# Mutating a minibinder against a Lysobacter phytoene/squalene synthase family protein

The starting design was a helical minibinder of 84 residues, directed at a phytoene/squalene synthase family protein from Lysobacter.

Target sequence: MSDHDAHPAGDAAAFVAKWRGAWPEWALVERFVPASQREVVDAWQALQFEWQEAAWRGDDARPGEAKLRWWVDELAGWSKGIRRHPLGAVLQKQPVAWEKLAQTLPSLLAARFRPRDAAEAREQLQRVARAIAQSERVLLDRSDTEAVIACWLHARLARHPGDAVPTEFTSHDDAAARWSRALLAHWPSARLSPSRGIALSLARARLASGRPDAPLSPWSALWAGWRGARG

Starting binder: MSEIKKFNSAEEMAKFSEENGEEELLEQVVKNLVKMSDEEALEQLKNVFEYLLEYRYDKLSEEDKKLAEEIYDELSKRLDKLRR

Co-folded model of the target and the binder:
Amino acid sequence: MSDHDAHPAGDAAAFVAKWRGAWPEWALVERFVPASQREVVDAWQALQFEWQEAAWRGDDARPGEAKLRWWVDELAGWSKGIRRHPLGAVLQKQPVAWEKLAQTLPSLLAARFRPRDAAEAREQLQRVARAIAQSERVLLDRSDTEAVIACWLHARLARHPGDAVPTEFTSHDDAAARWSRALLAHWPSARLSPSRGIALSLARARLASGRPDAPLSPWSALWAGWRGARG
Amino acid sequence: MSEIKKFNSAEEMAKFSEENGEEELLEQVVKNLVKMSDEEALEQLKNVFEYLLEYRYDKLSEEDKKLAEEIYDELSKRLDKLRR
Repeated sequence: MSDHDAHPAGDAAAFVAKWRGAWPEWALVERFVPASQREVVDAWQALQFEWQEAAWRGDDARPGEAKLRWWVDELAGWSKGIRRHPLGAVLQKQPVAWEKLAQTLPSLLAARFRPRDAAEAREQLQRVARAIAQSERVLLDRSDTEAVIACWLHARLARHPGDAVPTEFTSHDDAAARWSRALLAHWPSARLSPSRGIALSLARARLASGRPDAPLSPWSALWAGWRGARG
Repeated sequence: MSEIKKFNSAEEMAKFSEENGEEELLEQVVKNLVKMSDEEALEQLKNVFEYLLEYRYDKLSEEDKKLAEEIYDELSKRLDKLRR
């Protein structure tokens, strides 16, 4: 909504830049993604970043709710050959079931609330992550629902920590560290596209560092990126 | 590409690192990569890993030595492919 007032319409690069600004490791590790995939990966990651921000940003849920409703309509439009968002210039023509993915986005409204425990944290994301993984297989050959969930749970903790940590941990002084360890204890292992593998590996490394919100050092990012890219 | 320092060899990186620190070296490399062609970027990354293998080898863990060799080999393969 505010993007139309402050940002030139039709510029996919600006949305990619917002995602890259939040995840600076990608400037370095993108070179481990095959060149033929990079444009789609940029747009696909930027799209997911917009949905995450809509779900979790800020204390007031109303702007995010309005943005998620807008995305439902936009993706439904993509299934019919209509695109208005700049990211559609890259993604709309791809043979993804955009209408089915659109139908999962409303589940993110419930995902804004603090989960009671690790199981609820994962369940809140199950519908959207399954559709993301199905779409990602079409776009990039390989994906895994649990890998998407793990990346998204890390992203919430890193960028929108307010209600990210499940209630089961909040009685402890080190609640976020306990959540990080719980995530790492059940960390997914699957064959993934290079880009999802990189994202999962970077998330793991940030959690393991004890600073889930802080960018990795460039050396750590290089190592994690390659481990993720090769599978 | 106009104002950002480009390193032409691992030796240049080592010299820069000695004078400015490794964190500054990688900050400059990252700035370069966003403005480079794919071939230039792969060459730059190859130089980073050559720098690690030639000038920092004894400071790497055994796992990181193996990983650095694997990355170096893969970057070399990708460069060879682009240059065909």

The binder lay across two helical stretches of the target. Its helix 2 touched target L28, P218 and W219, helix 3 ran from R31 to W219 and W223, and helix 4 covered W223 and W226. Binder D38 formed salt bridges with target R31 and R38, while acidic residues on helix 4 paired with R227 and R230.

All structures and outcomes here were computed, not measured. Each variant was built from and compared with the template, the best design up to that point. Mutations always refer to the binder.

## S37→D + D38→E

S37→D + D38→E was predicted to boost binding greatly. Loop position 37 only grazed target R31 before and after, and E38 on helix 3 kept both salt bridges, to target R31 and R38. Extra negative charge and glutamate's longer reach may have suited these arginines, though neither mutation was tested alone. This variant became the template.

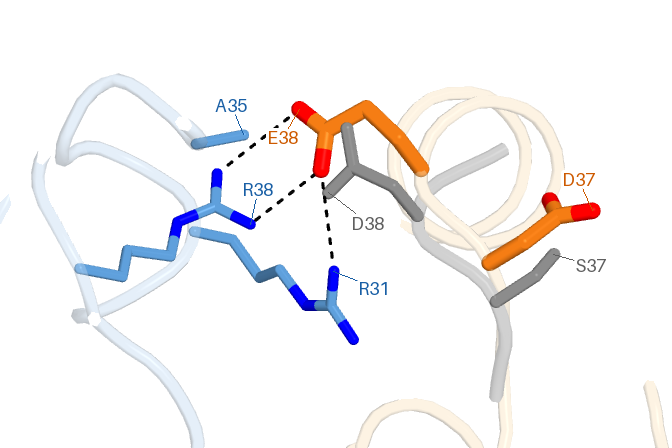
D38→E and S37→D beside target R31, A35 and R38, with old side chains gray, new ones orange and target residues blue. Only one of the repeated predictions is pictured each time, with dashes for its possible hydrogen bonds; the discussion ignores those that don't recur across predictions.

## E23→K + L26→F + V30→R

E23→K + L26→F + V30→R, all on helix 2, scored far above the template. R30 extended valine's contact with target L28 to P24 and A27. F26 stayed against P218 and W219 but left L222, and K23 gave up a marginal contact with W219. Arginine's long stem and phenylalanine's flat ring may have covered this nonpolar surface better. All three were carried forward.

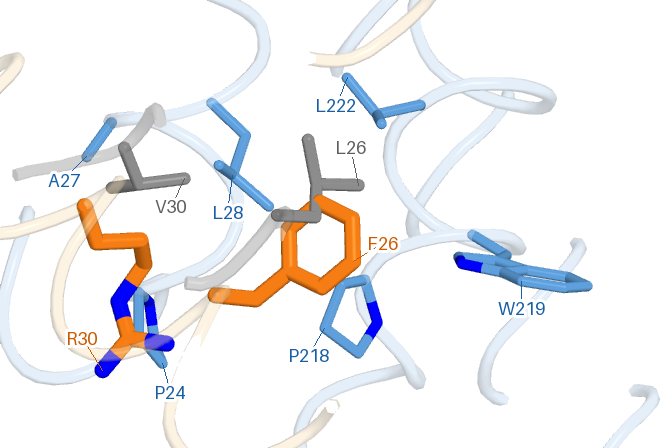
L26→F and V30→R with target P24, A27, L28, P218, W219 and L222.

## L67→F + E74→Y

L67→F + E74→Y was predicted to weaken binding. On helix 4, F67 added target W226 and R227 to leucine's contact with W223, while Y74 kept W226 and reached F32. Broader contact did not explain the decline, although removing an acid near an arginine-rich surface may have contributed.

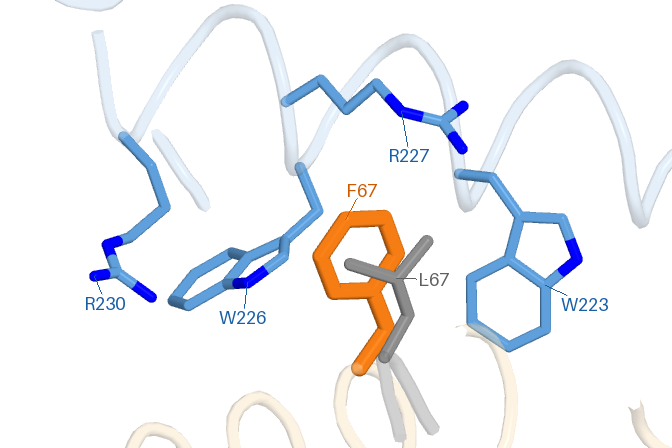
L67→F with target W223, W226, R227 and R230.

## R30→W + K59→F

R30→W + K59→F scored far below the template. Tryptophan kept target L28 but traded P24 and A27 for P218 and W219. F59, on helix 3, lost lysine's contact with W219, as did binder E22. The bulky indole may have disturbed the fit around W219 while leaving arginine's patch uncovered.

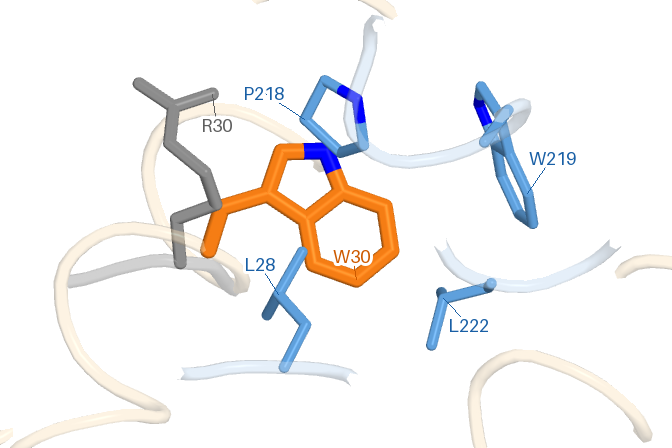
R30→W with target L28, P218, W219 and L222, the old binder overlaid on the new pose.

## N47→K + K77→R

N47→K + K77→R left predicted binding essentially unchanged. Neither position, on helices 3 and 4 respectively, touched the target consistently before or after, which probably explains the tolerance. The template was kept.

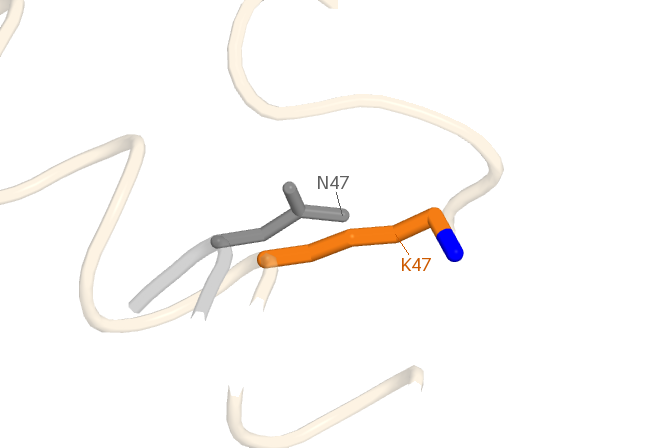
N47→K, with no target residue near enough to show.

## F49→W + D64→M

F49→W + D64→M was predicted to diminish binding sharply. W49 on helix 3 touched target L222 and W223, just as phenylalanine had. M64 on helix 4 rested against W219 and W223 but lacked aspartate's hydrogen bond to W223. Binder L52 also lost W223, so crowding and the missing polar partner were both plausible causes.

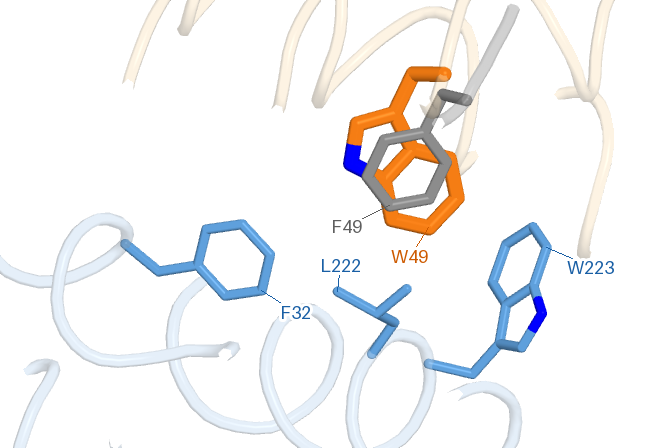
F49→W with target F32, L222 and W223.

## A41→G + I71→L

A41→G + I71→L fell far below the template in score. Without alanine's methyl group, position 41 on helix 3 hardly reached target R31, and binder E38 lost its salt bridge to that arginine. L71 on helix 4 retained F32 and W226 but lost W223. Glycine's flexibility and leucine's different branching may each have loosened a close fit.

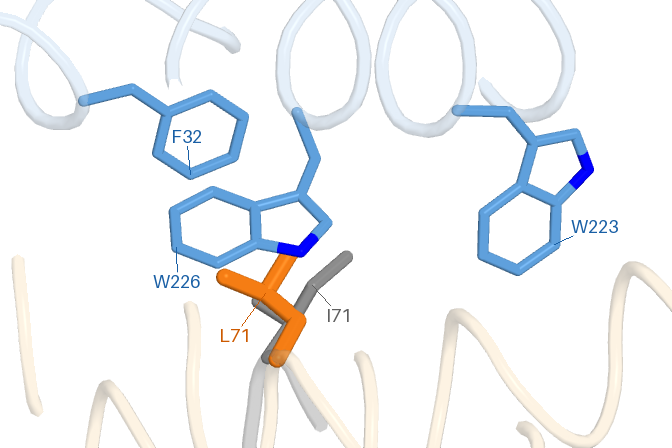
I71→L with target F32, W223 and W226.

## V34→I + R78→A

V34→I + R78→A was predicted to weaken binding greatly, and the binder adopted a different pose. Position 34 on helix 2 moved from the edge of target A27 to R230. Position 78 on helix 4 exchanged a hydrogen bond to the R31 backbone for contact with W219. That bond may have helped set the orientation, but the rearrangement obscured each mutation's role.

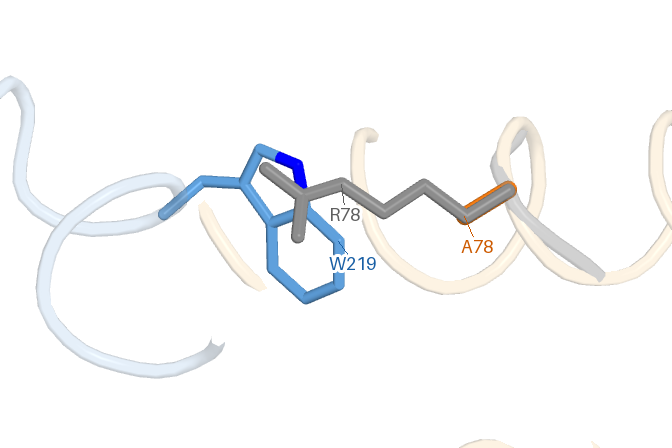
R78→A with target W219, the old binder overlaid on the new pose.

## L67→I + E70→D

L67→I + E70→D scored far below the template. I67 lost target W223 and only brushed W226 and R227. E70, also on helix 4, had lain against W226, hydrogen-bonded to it and formed a salt bridge with R230; aspartate did none of this. The charge was the same, so one carbon less of reach probably mattered.

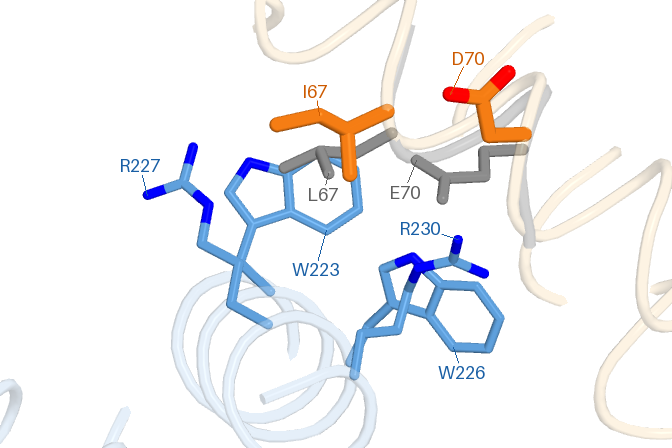
L67→I and E70→D with target W223, W226, R227 and R230.

## L33→N + E70→G

For L33→N + E70→G, predicted binding was greatly diminished. N33 on helix 2 gained hydrogen bonds to target R31 and the A27 backbone but gave up leucine's contact with L28. G70 lost the bonds to W226 and R230. The new polar contacts apparently could not offset these losses.

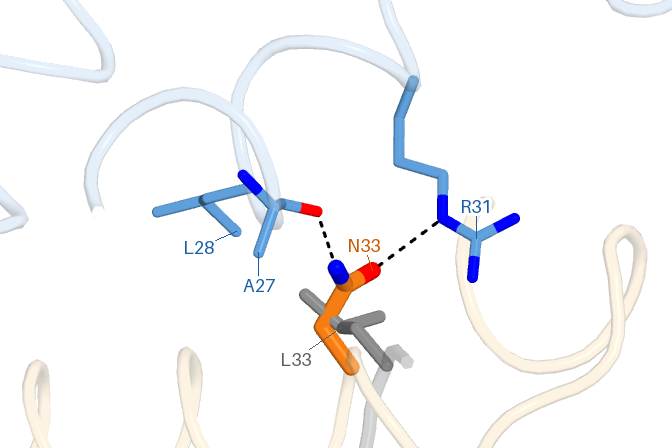
L33→N with target A27, L28 and R31.

## E22→F + L42→E + L60→W

E22→F + L42→E + L60→W scored far below the template and yielded no reliable placement on the target. Previously, E22 on helix 2 had hydrogen-bonded to target W219, loop residue L60 had touched it, and L42 on helix 3 had made no lasting contact. Phenylalanine cannot supply that bond, but without a trustworthy pose the cause remained open.

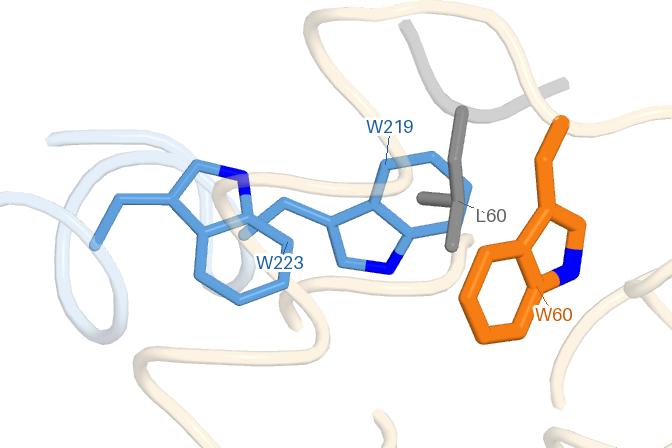
L60→W with target W219 and W223, the variant overlaid on the template's pose.

## L60→F + E70→P

L60→F + E70→P was predicted to weaken binding severely, and the pose shifted. F60 lost target W219, while P70 lost W226 and R230. Proline lacks both the carboxylate and the backbone NH that a helix uses, so it may also have distorted helix 4.

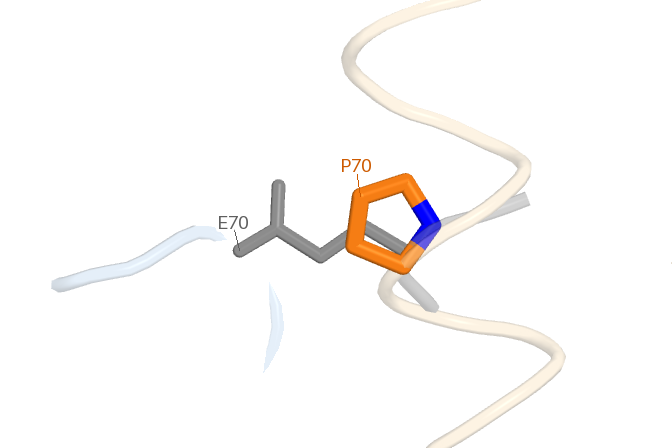
E70→P, the old binder overlaid on the new pose, with no target residue near enough to show.

## M13→I + F16→Y + Q28→N

M13→I + F16→Y + Q28→N scored about level with the template. These positions on helices 1 and 2 stayed clear of the target. Elsewhere, binder V48 and F49 gained contact with target W219 as E22, R56 and K59 lost some, with no evident net benefit. The template stood.

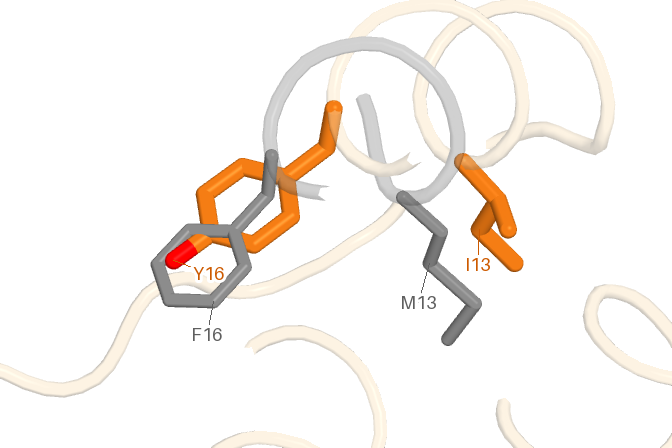
M13→I and F16→Y, with no target residue near enough to show.

## F26→W + M36→W

F26→W + M36→W was predicted to diminish binding. W26 added target L28 and L222 to phenylalanine's contacts, but binder E22 lost its hydrogen bond and contact with W219, perhaps displaced by the larger ring. Loop position 36 kept its hydrogen bond to R31, which used the binder's backbone rather than its side chain.

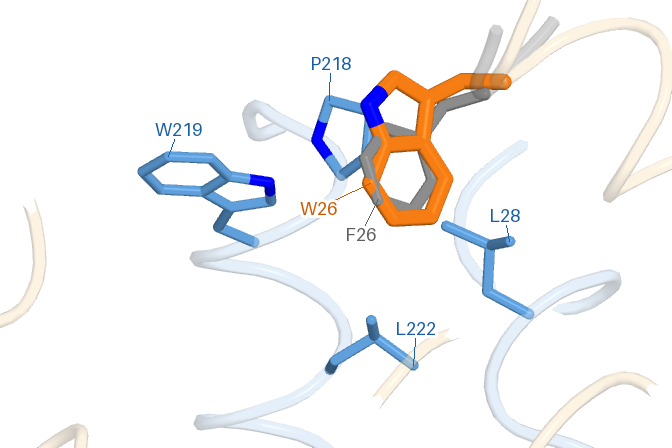
F26→W with target L28, P218, W219 and L222.

## M13→I + L53→F

M13→I + L53→F was predicted to strengthen binding. Neither position, on helices 1 and 3, contacted the target steadily before or after. However, binder F26 gained target L28, and V48 and Y51 met W219 as K59 and L60 left it, suggesting an indirect adjustment of the helices. M13→I had appeared in an earlier neutral variant, which pointed toward L53→F without isolating it. Both entered the template.

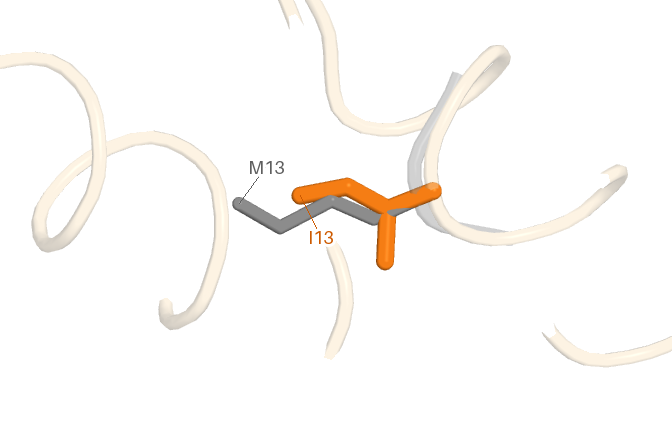
M13→I, with no target residue near enough to show.

## F26→V + V48→F

F26→V + V48→F scored far below the new template. Valine at 26 retained only target P218, losing L28 and W219, while F48 on helix 3 moved from W219 to L222. Adding a ring at 48 apparently did not replace the one removed at 26, since neither position now touched W219.

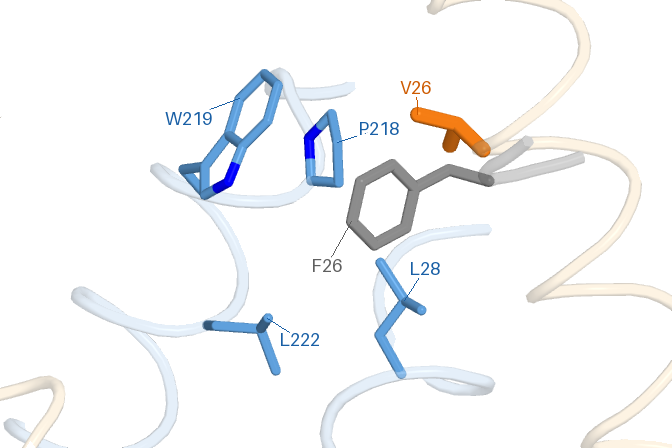
F26→V with target L28, P218, W219 and L222.

## F26→Q + I71→V

F26→Q + I71→V was predicted to weaken binding greatly. Q26 kept target P218 and W219 and hydrogen-bonded to the W219 backbone, but lost L28. V71 lost W223, as leucine had. Both mutations removed nonpolar surface, which one new hydrogen bond probably could not make up for.

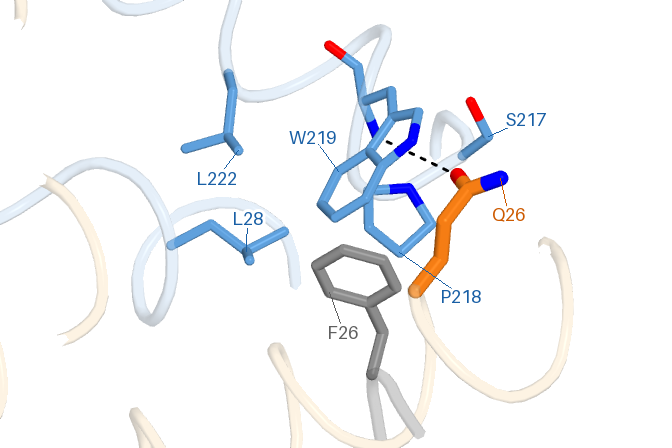
F26→Q with target L28, S217, P218, W219 and L222.

## R30→K + L67→Y + I71→V

R30→K + L67→Y + I71→V scored below the template. Lysine no longer reached target P24, V71 again lost W223, and Y67 touched W223 and R227 as leucine had. Binder E63 lost its salt bridge to R227, and D64 its hydrogen bond to W223. These conservative changes at 30 and 71 may have cost useful coverage, though their separate effects were unknown.

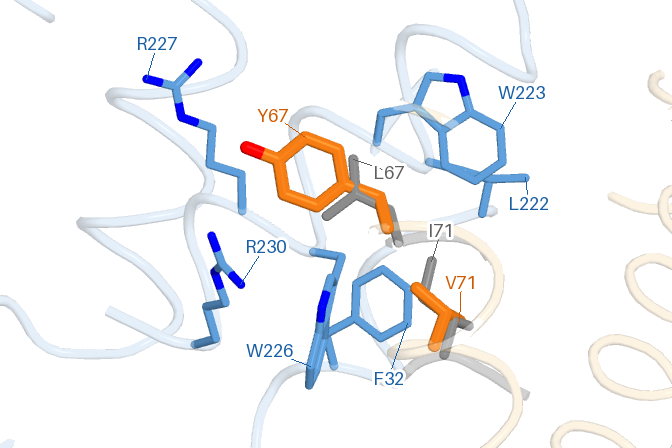
L67→Y and I71→V with target F32, L222, W223, W226, R227 and R230.

## What this target wants from a binder

The best design carried M13→I + E23→K + L26→F + V30→R + S37→D + D38→E + L53→F. It scored far above the start, and its interface was predicted with confidence.

Final binder: MSEIKKFNSAEEIAKFSEENGEKELFEQVRKNLVKMDEEEALEQLKNVFEYLFEYRYDKLSEEDKKLAEEIYDELSKRLDKLRR

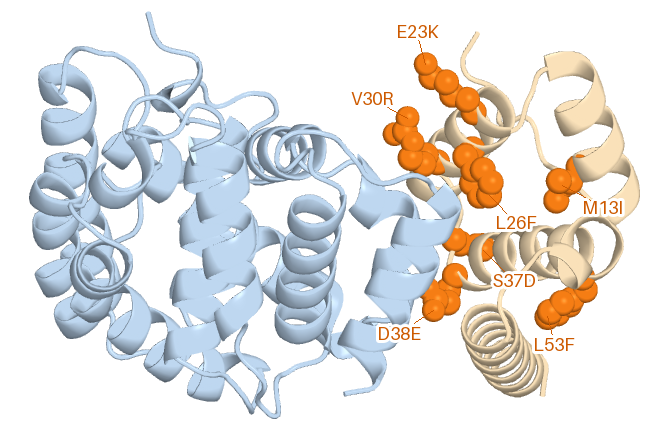
The final complex, with the target pale blue, the binder pale orange and side chains that differ from the start as orange spheres.

The predictions favored closely fitted nonpolar side chains over the target's hydrophobic surface. Binder F26 spanned target L28, P218 and W219, with R30 covering P24, A27 and L28, and L33 also meeting L28. Binder V48, Y51 and L52 lay against target W219, while F49, L52, L67 and I71 surrounded W223. Away from the interface, the I13 and F53 pair was also favored.

Around this core, the predictions favored acids with enough reach: binder E38 for target R31 and R38, E63 and D64 for R227, and E70 for R230. Binder E22, D64 and E70 also hydrogen-bonded to target W219, W223 and W226, respectively. Target R31 was further held by binder A41 and by hydrogen bonds from R78 and the backbone at 33 and 36.

Because mutations came in groups, the cautions are inferences. The predictions argued against replacing F26, R30, L67 or I71, even with similar residues, and against shortening or removing the acid at 70, losing R78, or putting glycine or proline in the contacting helices. Extra aromatic bulk at 49, 60 or 74 was also disfavored: touching more of the target did not by itself improve predicted binding.